# Fitting a minibinder to the acidic face of a minor capsid protein

This site on a minor capsid protein from Ligilactobacillus is crowded with aspartates and glutamates, spread over strands, a short loop and a helix. Charged groups are comfortable in water, so a binder that covers them must offer something in return. The candidate is a helical, 76-residue minibinder.

Target sequence: MATDLQAVLADNIQKELNISLVAGFLDPRKPNSIALTRLPGSHVVDEDYNGTQDVLYNFEITMQVASGDYSALKKAQEQLFVISDYLESITDLKEYDEKGQEVTKDFEFETLEVQSAPAELMADLKTVRCGLEIGVTVLKNRYKRSN

Starting binder: SRRYYTWDEIEEIFERFEEENGLDNAKDALRRFKRLQRGKESVNERRIKQKLFFMARRNGLDPDVVDEFFRRYYGQ

A model of the two together, with the target as the first chain:
Amino acid sequence: MATDLQAVLADNIQKELNISLVAGFLDPRKPNSIALTRLPGSHVVDEDYNGTQDVLYNFEITMQVASGDYSALKKAQEQLFVISDYLESITDLKEYDEKGQEVTKDFEFETLEVQSAPAELMADLKTVRCGLEIGVTVLKNRYKRSN
Amino acid sequence: SRRYYTWDEIEEIFERFEEENGLDNAKDALRRFKRLQRGKESVNERRIKQKLFFMARRNGLDPDVVDEFFRRYYGQ
Repeated sequence: MATDLQAVLADNIQKELNISLVAGFLDPRKPNSIALTRLPGSHVVDEDYNGTQDVLYNFEITMQVASGDYSALKKAQEQLFVISDYLESITDLKEYDEKGQEVTKDFEFETLEVQSAPAELMADLKTVRCGLEIGVTVLKNRYKRSN
Repeated sequence: SRRYYTWDEIEEIFERFEEENGLDNAKDALRRFKRLQRGKESVNERRIKQKLFFMARRNGLDPDVVDEFFRRYYGQ
């Protein structure tokens, strides 16, 4: 369930902004990489008598650049602002198959909010990691199974 | 620039959007939106539009109705 949302979100970002990112964790051996990572704290916000749930999922988009490379850091921050702007304006999350047809998902997109401005998350002697946090709310049904 | 709306304004937005589009679940949608946005004194237009897009999709409405609604009544 949450893995499917992570993949769909990653695909929408990649397609719309024409960038490459990993749905998962950053590879510390690959400089200038971007990852979409699931964060803890996901939970059901509301549920009705029919088992229809509003579920909040938390994610982080992170970028890694070489320490002391101010040009790369500036570019990474600029890219994170572009990603933030796109995500703040999103109205739907869609997945398409190889034939261009929309794939049915176990969740329905409601809202997405970027919860932080792009910021430095961690720095050491070799690398700087910066990123932003995202909350995504979807509709799901507790009692219905996909298919 | 981005506009923020108070809860009184958001209630009016949901009610008017329901009236124009023949929807019958606006009260429930507003209640659920309040829970998603709890703790806020006002809400960014982008979040409100997302919720209206969600309502439009669930009711088979053309997604363009949301942007047209805001352009007509709120100068967007």

All structures and binding changes here are computed, and none is measured. Substitutions always refer to the binder, and each variant is built on and compared with the current lead, initially the starting binder.

## 1. R47Q and K51R

In helix 3, R47 forms a salt bridge with target E88, hydrogen-bonds to the backbone of target E88 and L112, and rests against target E113. K51 pairs with target E110. For this variant, binding probably deteriorates, so it is set aside.

Q47 keeps only the E113 contact, while R51 still pairs with E110. Elsewhere, binder Q50 slips off target L112. Despite new salt bridges from binder R32 and R57, either substitution could be responsible.

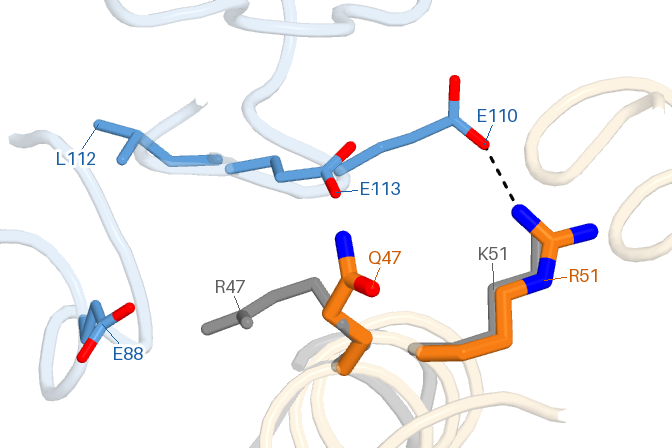
R47Q and K51R near target E88, E110, L112 and E113, with old side chains gray, new ones orange and target residues blue. Here and below, any dashes link polar atoms that lie close in one sampled model; the text follows the consensus of the predictions, so the two can differ.

## 2. L36I and R47Q

L36, in helix 2, lies against target V45 and T137, and R47 again starts beside target E88. This binder is predicted to bind more strongly and becomes the current lead.

I36 keeps only T137, and Q47 only target E113. However, binder R46 gains a backbone hydrogen bond to target D85, Q50 meets target F109, and R57 pairs with target E108. Branched isoleucine may seat the helices better, though its effect is not isolated.

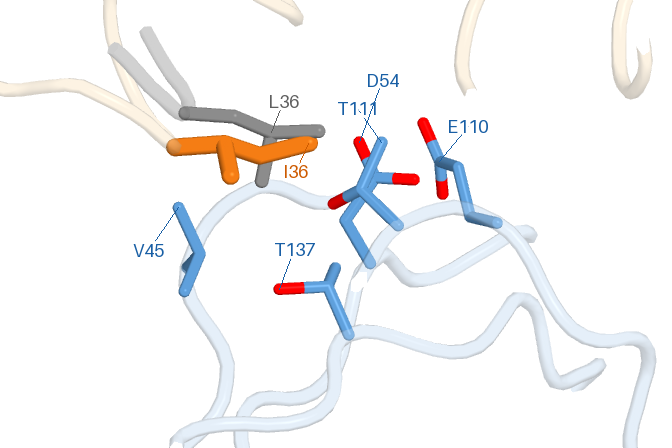
L36I near target V45, D54 and T137.

## 3. R32Q and R57E

R32 pairs with target D54. R57 pairs with target D92 and E108 and hydrogen-bonds to the backbone of target T91 and F109. Together, the substitutions sharply lower predicted affinity and are discarded.

No reliable bound arrangement emerges. Removing positive charges and placing a glutamate among acids plausibly turns attraction into repulsion.

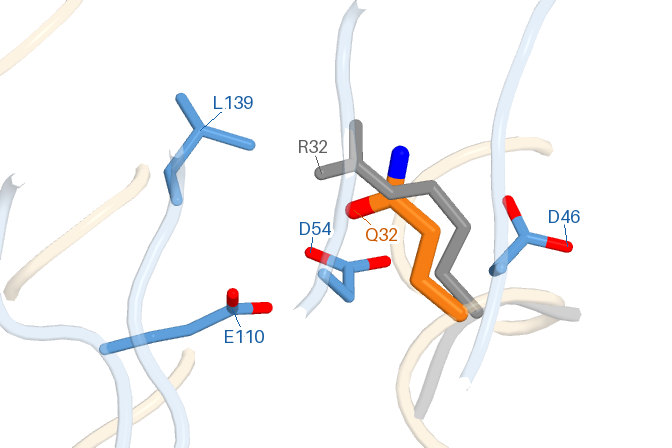
R32Q, laid onto the earlier design's pose, near target D46, D54 and E110.

## 4. I36L, Q47A and F53R

I36 touches target T137, Q47 target E113, and F53 target T91. This variant's modelled affinity is far lower, and the lead stands.

L36 regains target V45, but A47 loses contact and R53 only grazes T91. Binder R46 and Q50 also surrender their recent gains. Extra positive charge apparently cannot make up for looser packing.

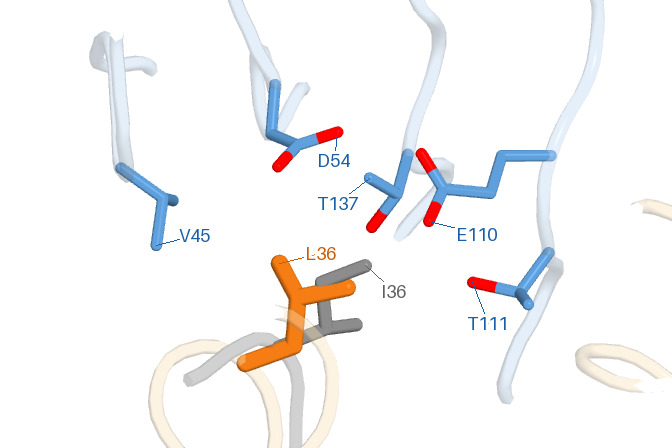
I36L near target V45, D54 and T137.

## 5. Q37K, Q47A and F54Y

Q37 has no lasting target contact, Q47 touches target E113, and F54 lies across target E108, E110 and L139. The prediction is greatly reduced binding, so none is kept.

The complex is too uncertain to read contacts from. Shortening residue 47 or adding a hydroxyl to the ring could each disturb the fit.

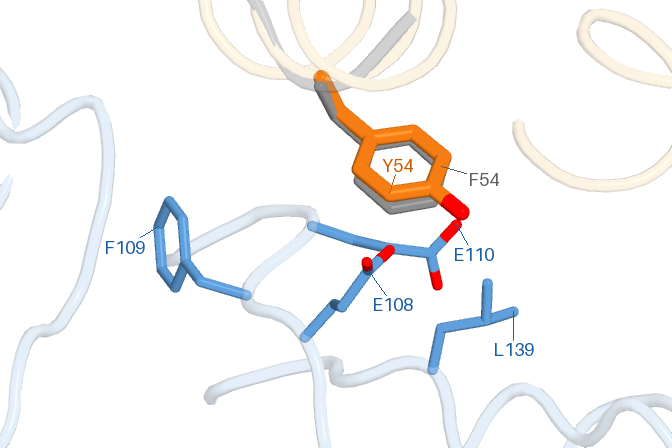
F54Y near target E108, E110 and L139.

## 6. F53L and R57H

F53 covers target T91, while R57 engages the T91 backbone and the acids around it. The pair severely weakens computed affinity and is dropped.

The binder's placement is again unresolved. Histidine, shorter and mostly neutral, is unlikely to reproduce arginine's network, although F53L may also contribute.

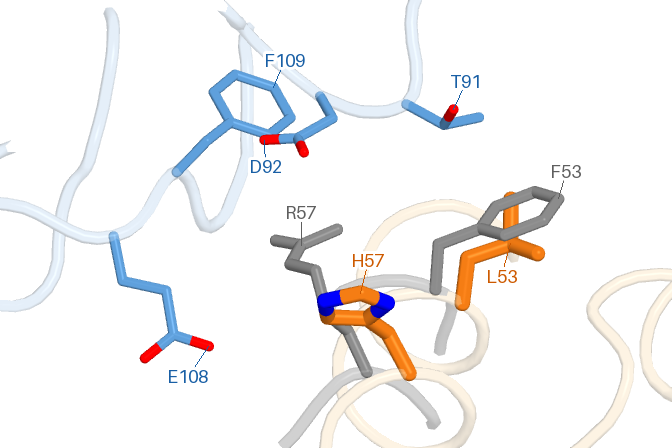
R57H and F53L near target T91, D92, E108 and F109.

## 7. F53H and D64E

F53 rests on target T91, whereas D64, in helix 4, has no persistent target partner. Binding probably improves for this variant, which becomes the current lead.

H53 still covers T91, E64 stays unengaged, and binder R46 loses its hydrogen bond to target D85. A smaller, polar ring may suit this polar loop, but the contacts do not explain the gain.

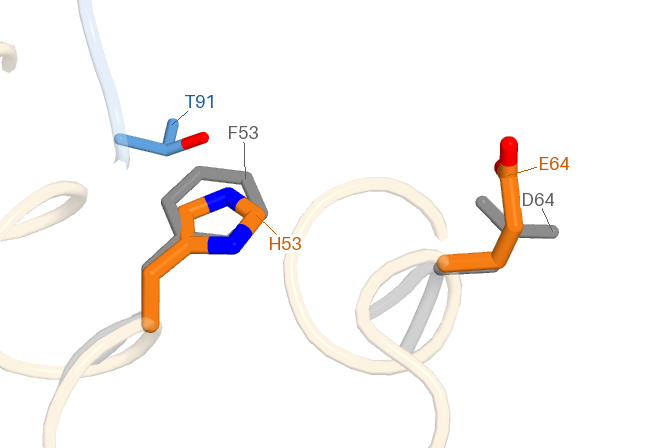
F53H and D64E, with target T91.

## 8. E19R and Y73V

Neither E19 in helix 1 nor Y73 in helix 4 engages the target. This binder is expected to bind about as strongly as the current lead, which stays.

Neither replacement finds a partner, suggesting that positive charge away from the interface offers little.

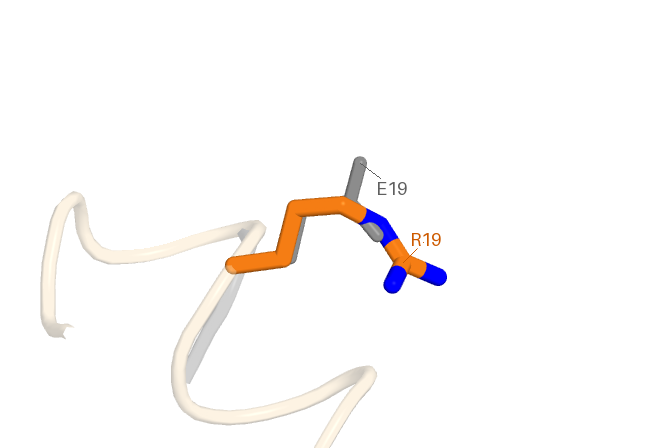
E19R, with no target residue close enough to draw.

## 9. D28E, R35K and K49L

R35 lies against target D46 and forms a salt bridge with it. D28 and K49 make no sustained target contact. These substitutions raise predicted affinity, and all three enter the current lead.

K35 preserves both interactions with D46, while E28 and L49 remain unengaged. Glutamate and leucine favor helices, so they may steady the binder, but the contacts leave the cause open.

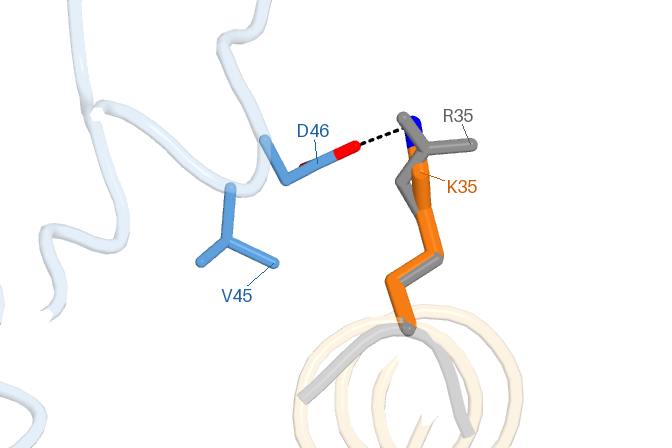
R35K near target V45 and D46.

## 10. Q47R and R58T

Q47 touches target E113, while R58 pairs with target E108 and leans on target L139. Modelled affinity seems about the same, so the lead is unchanged.

R47 recovers its salt bridge to target E88 and its backbone hydrogen bonds, while T58 scarcely reaches E108. A gain may offset a loss, or both changes may matter little.

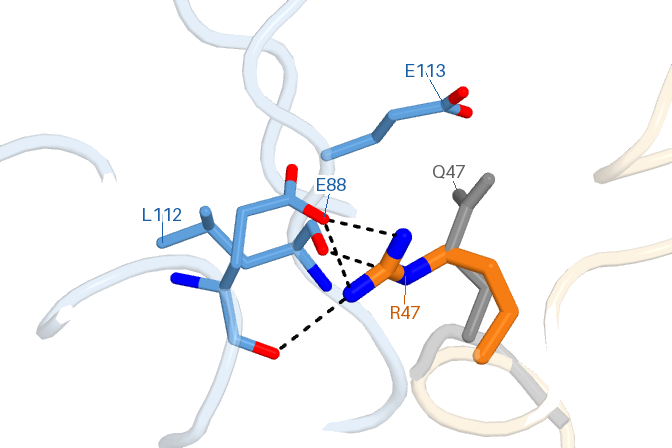
Q47R near target E88, L112 and E113.

## 11. K35L and R58N

K35 pairs with target D46, and R58 with target E108. The prediction is much weaker binding, and the lead stands.

L35 touches D46 without balancing its charge, and N58 only brushes E108. Binder I36 also loses a contact with target D54 that the lead has acquired. Giving up salt bridges on both helices with nothing in return is the likely cost.

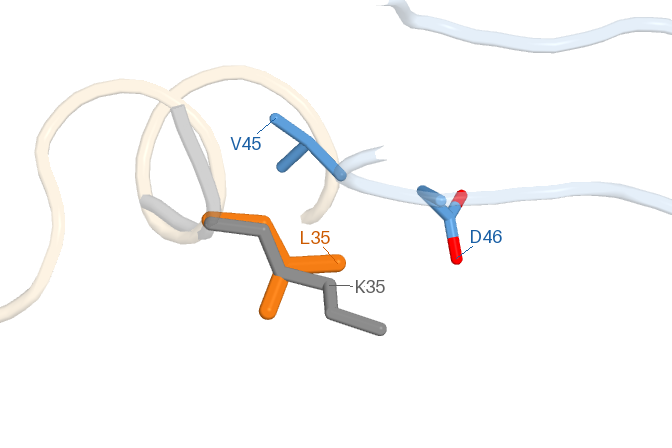
K35L near target V45 and D46.

## 12. E9Q, K51L and Y74L

K51 pairs with target E110, while E9 and Y74 have no regular target contact. This set greatly weakens computed affinity and is not kept.

Q9 and L74 stay unengaged, L51 hardly meets E110, and binder R46 leaves target E88. The missing salt bridge is the natural suspect, although the other substitutions could affect the fold.

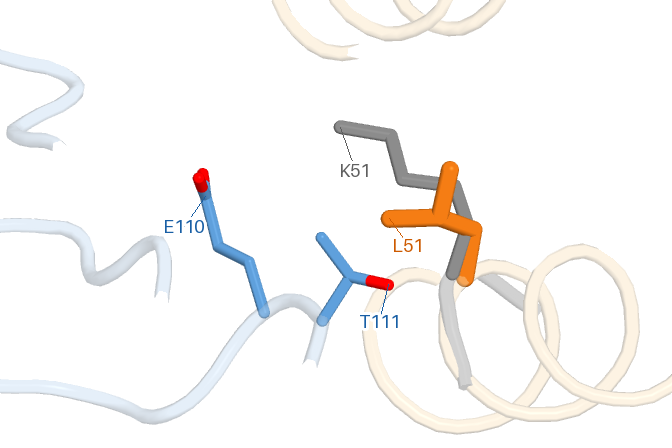
K51L near target E110 and T111.

## 13. R31N and Q47H

R31 pairs with target D46, and Q47 lies against target E113. Binding probably deteriorates here, so the lead remains.

H47 keeps E113 and adds a hydrogen bond to target E88, but N31 loses contact. Binder I36 and Q50 also part from target D54 and F109, respectively. The new bond seemingly cannot repay these losses.

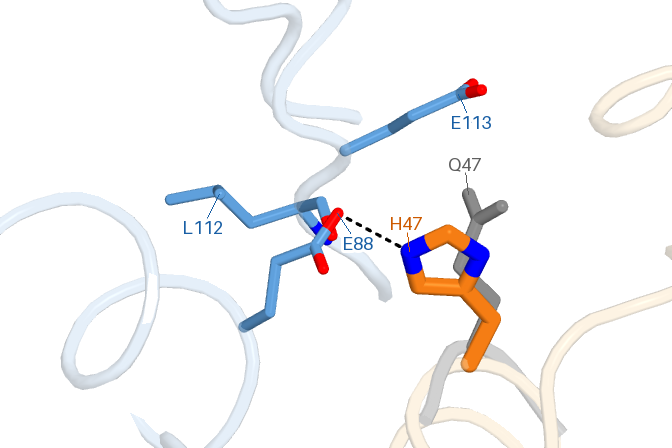
Q47H near target E88, L112 and E113.

## 14. K40R and F54Y

K40, in a loop, pairs with target E113, and F54 spans target E108, E110 and L139. This binder is predicted to bind far more weakly and is set aside.

R40 retains the salt bridge, but Y54 loses E108, and binder I36 leaves target D54. Both variants containing F54Y fare badly, hinting that the hydroxyl fits poorly, though it is never tested alone.

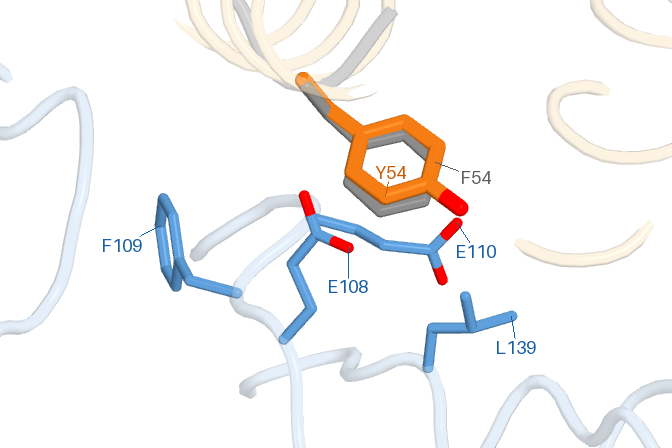
F54Y near target E108, E110 and L139.

## 15. K35H, I36G and R57A

K35 pairs with target D46, I36 contacts target D54 and T137, and R57 grips the target around T91. These changes steeply lower expected affinity and are discarded.

H35 touches target D46 and hydrogen-bonds to the backbone of target V45, but forms no salt bridge. G36 only skims V45, A57 loses every partner, and binder R58 leaves target L139. Both charge pairing and packing probably suffer.

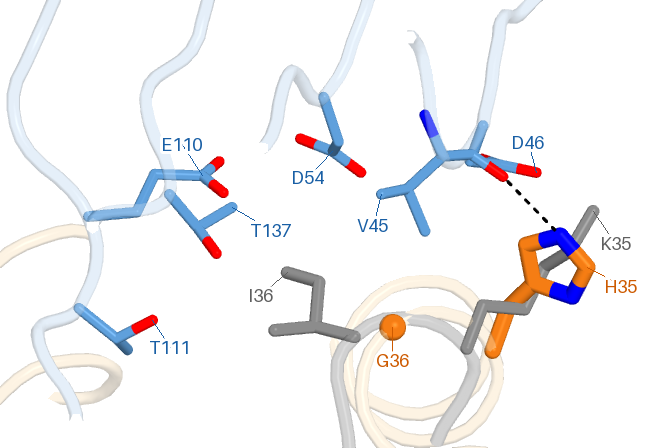
K35H and I36G near target V45, D46, D54 and T137.

## 16. R32P and Q50M

In the current lead, R32 pairs with target D54 and E110. Q50 hydrogen-bonds to the backbone of target I90 and L112 and nestles against target F109, T111 and L112. Modelled affinity is far lower, so the lead stays.

P32 touches target D46 and D54 without salt bridges, and proline may distort helix 2. M50 fits against target E88, I90, T111 and L112 but loses the hydrogen bonds, which nonpolar contact may not replace.

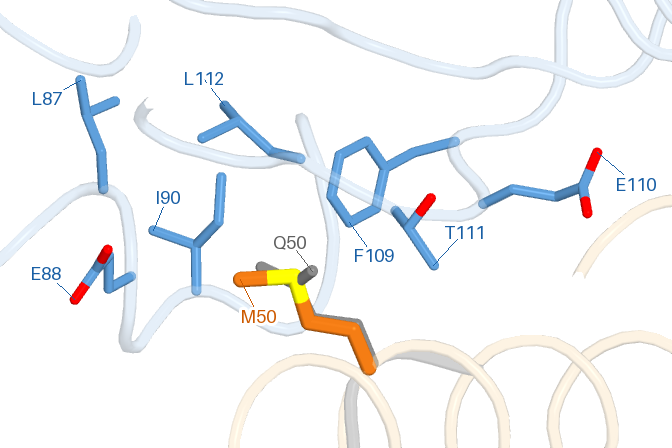
Q50M near target E88, I90, T111 and L112.

## 17. R46W and F54D

Binder R46 rests against target E88, and binder F54 covers target E108, E110 and L139. The prediction is a large loss of binding, and neither substitution is kept.

No dependable complex is obtained. An aspartate between the target's glutamates should be repelled, and the bulky tryptophan may add to the difficulty.

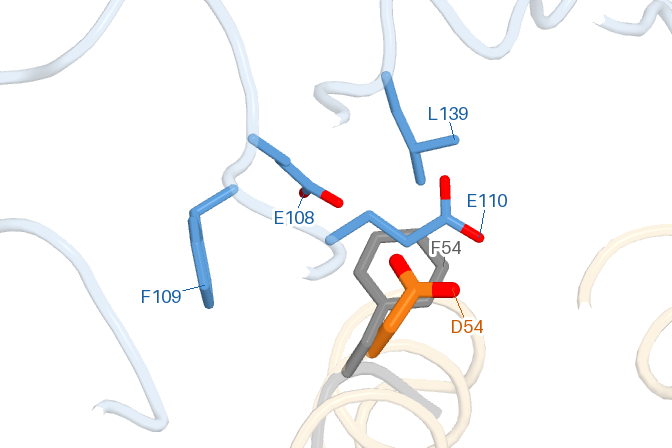
F54D near target E108, E110 and L139.

## 18. R32M and F54M

R32 pairs with target D54 and E110, while F54 lies on target E108, E110 and L139. This pair markedly weakens computed affinity and is dropped.

M54 keeps the ring's partners, but M32 only grazes target D46, D54 and L139. The lost salt bridges are a likely cause, though flexible methionine may also be a poor stand-in for a flat ring.

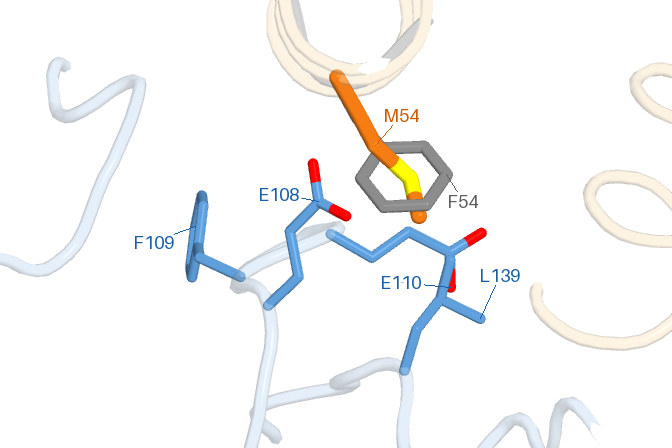
F54M near target E108, E110 and L139.

## What this target wants

The best design is variant 9, carrying D28E, R35K, L36I, R47Q, K49L, F53H and D64E. It is predicted to bind far more strongly than the starting binder, with a confidently modelled interface.

Final binder: SRRYYTWDEIEEIFERFEEENGLDNAKEALRRFKKIQRGKESVNERQILQKLHFMARRNGLDPEVVDEFFRRYYGQ

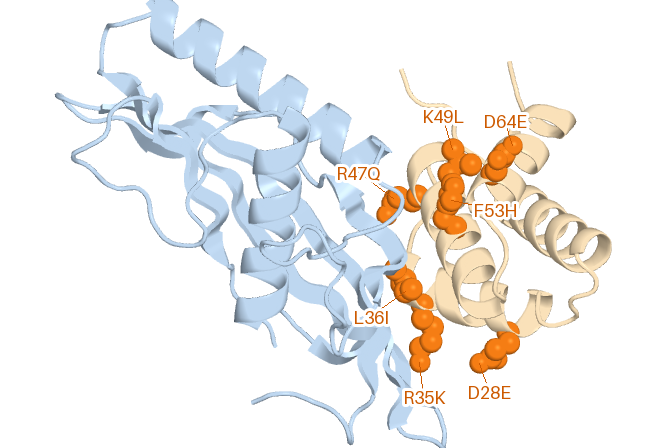
The final complex, with the target pale blue, the binder pale orange and side chains that differ from the start as orange spheres.

The predictions favor long, positive side chains directly opposite the target's acids. Binder R31 and K35 meet target D46, R32 meets target D54 and E110, K40 meets target E113, and K51 meets target E110. Binder R57 meets target D92 and E108 and also bonds to the backbone, and every variant replacing it fares far worse. Binder R2 pairs with target E88 but goes untested, while R58 appears more negotiable.

Among these charges, the favored binder residues are glutamine at 50 for backbone hydrogen bonds, phenylalanine at 54 over target L139, isoleucine at 36 against target T137, and histidine at 53 against target T91. Position 47 accommodates glutamine or arginine.

The predictions discourage acids at binder positions 54 and 57, neutral replacements at 31, 32, 35 and 51, tyrosine at 54, alanine at 47, and proline or glycine in helix 2. Because every variant combines substitutions, each of these single-position preferences remains an inference.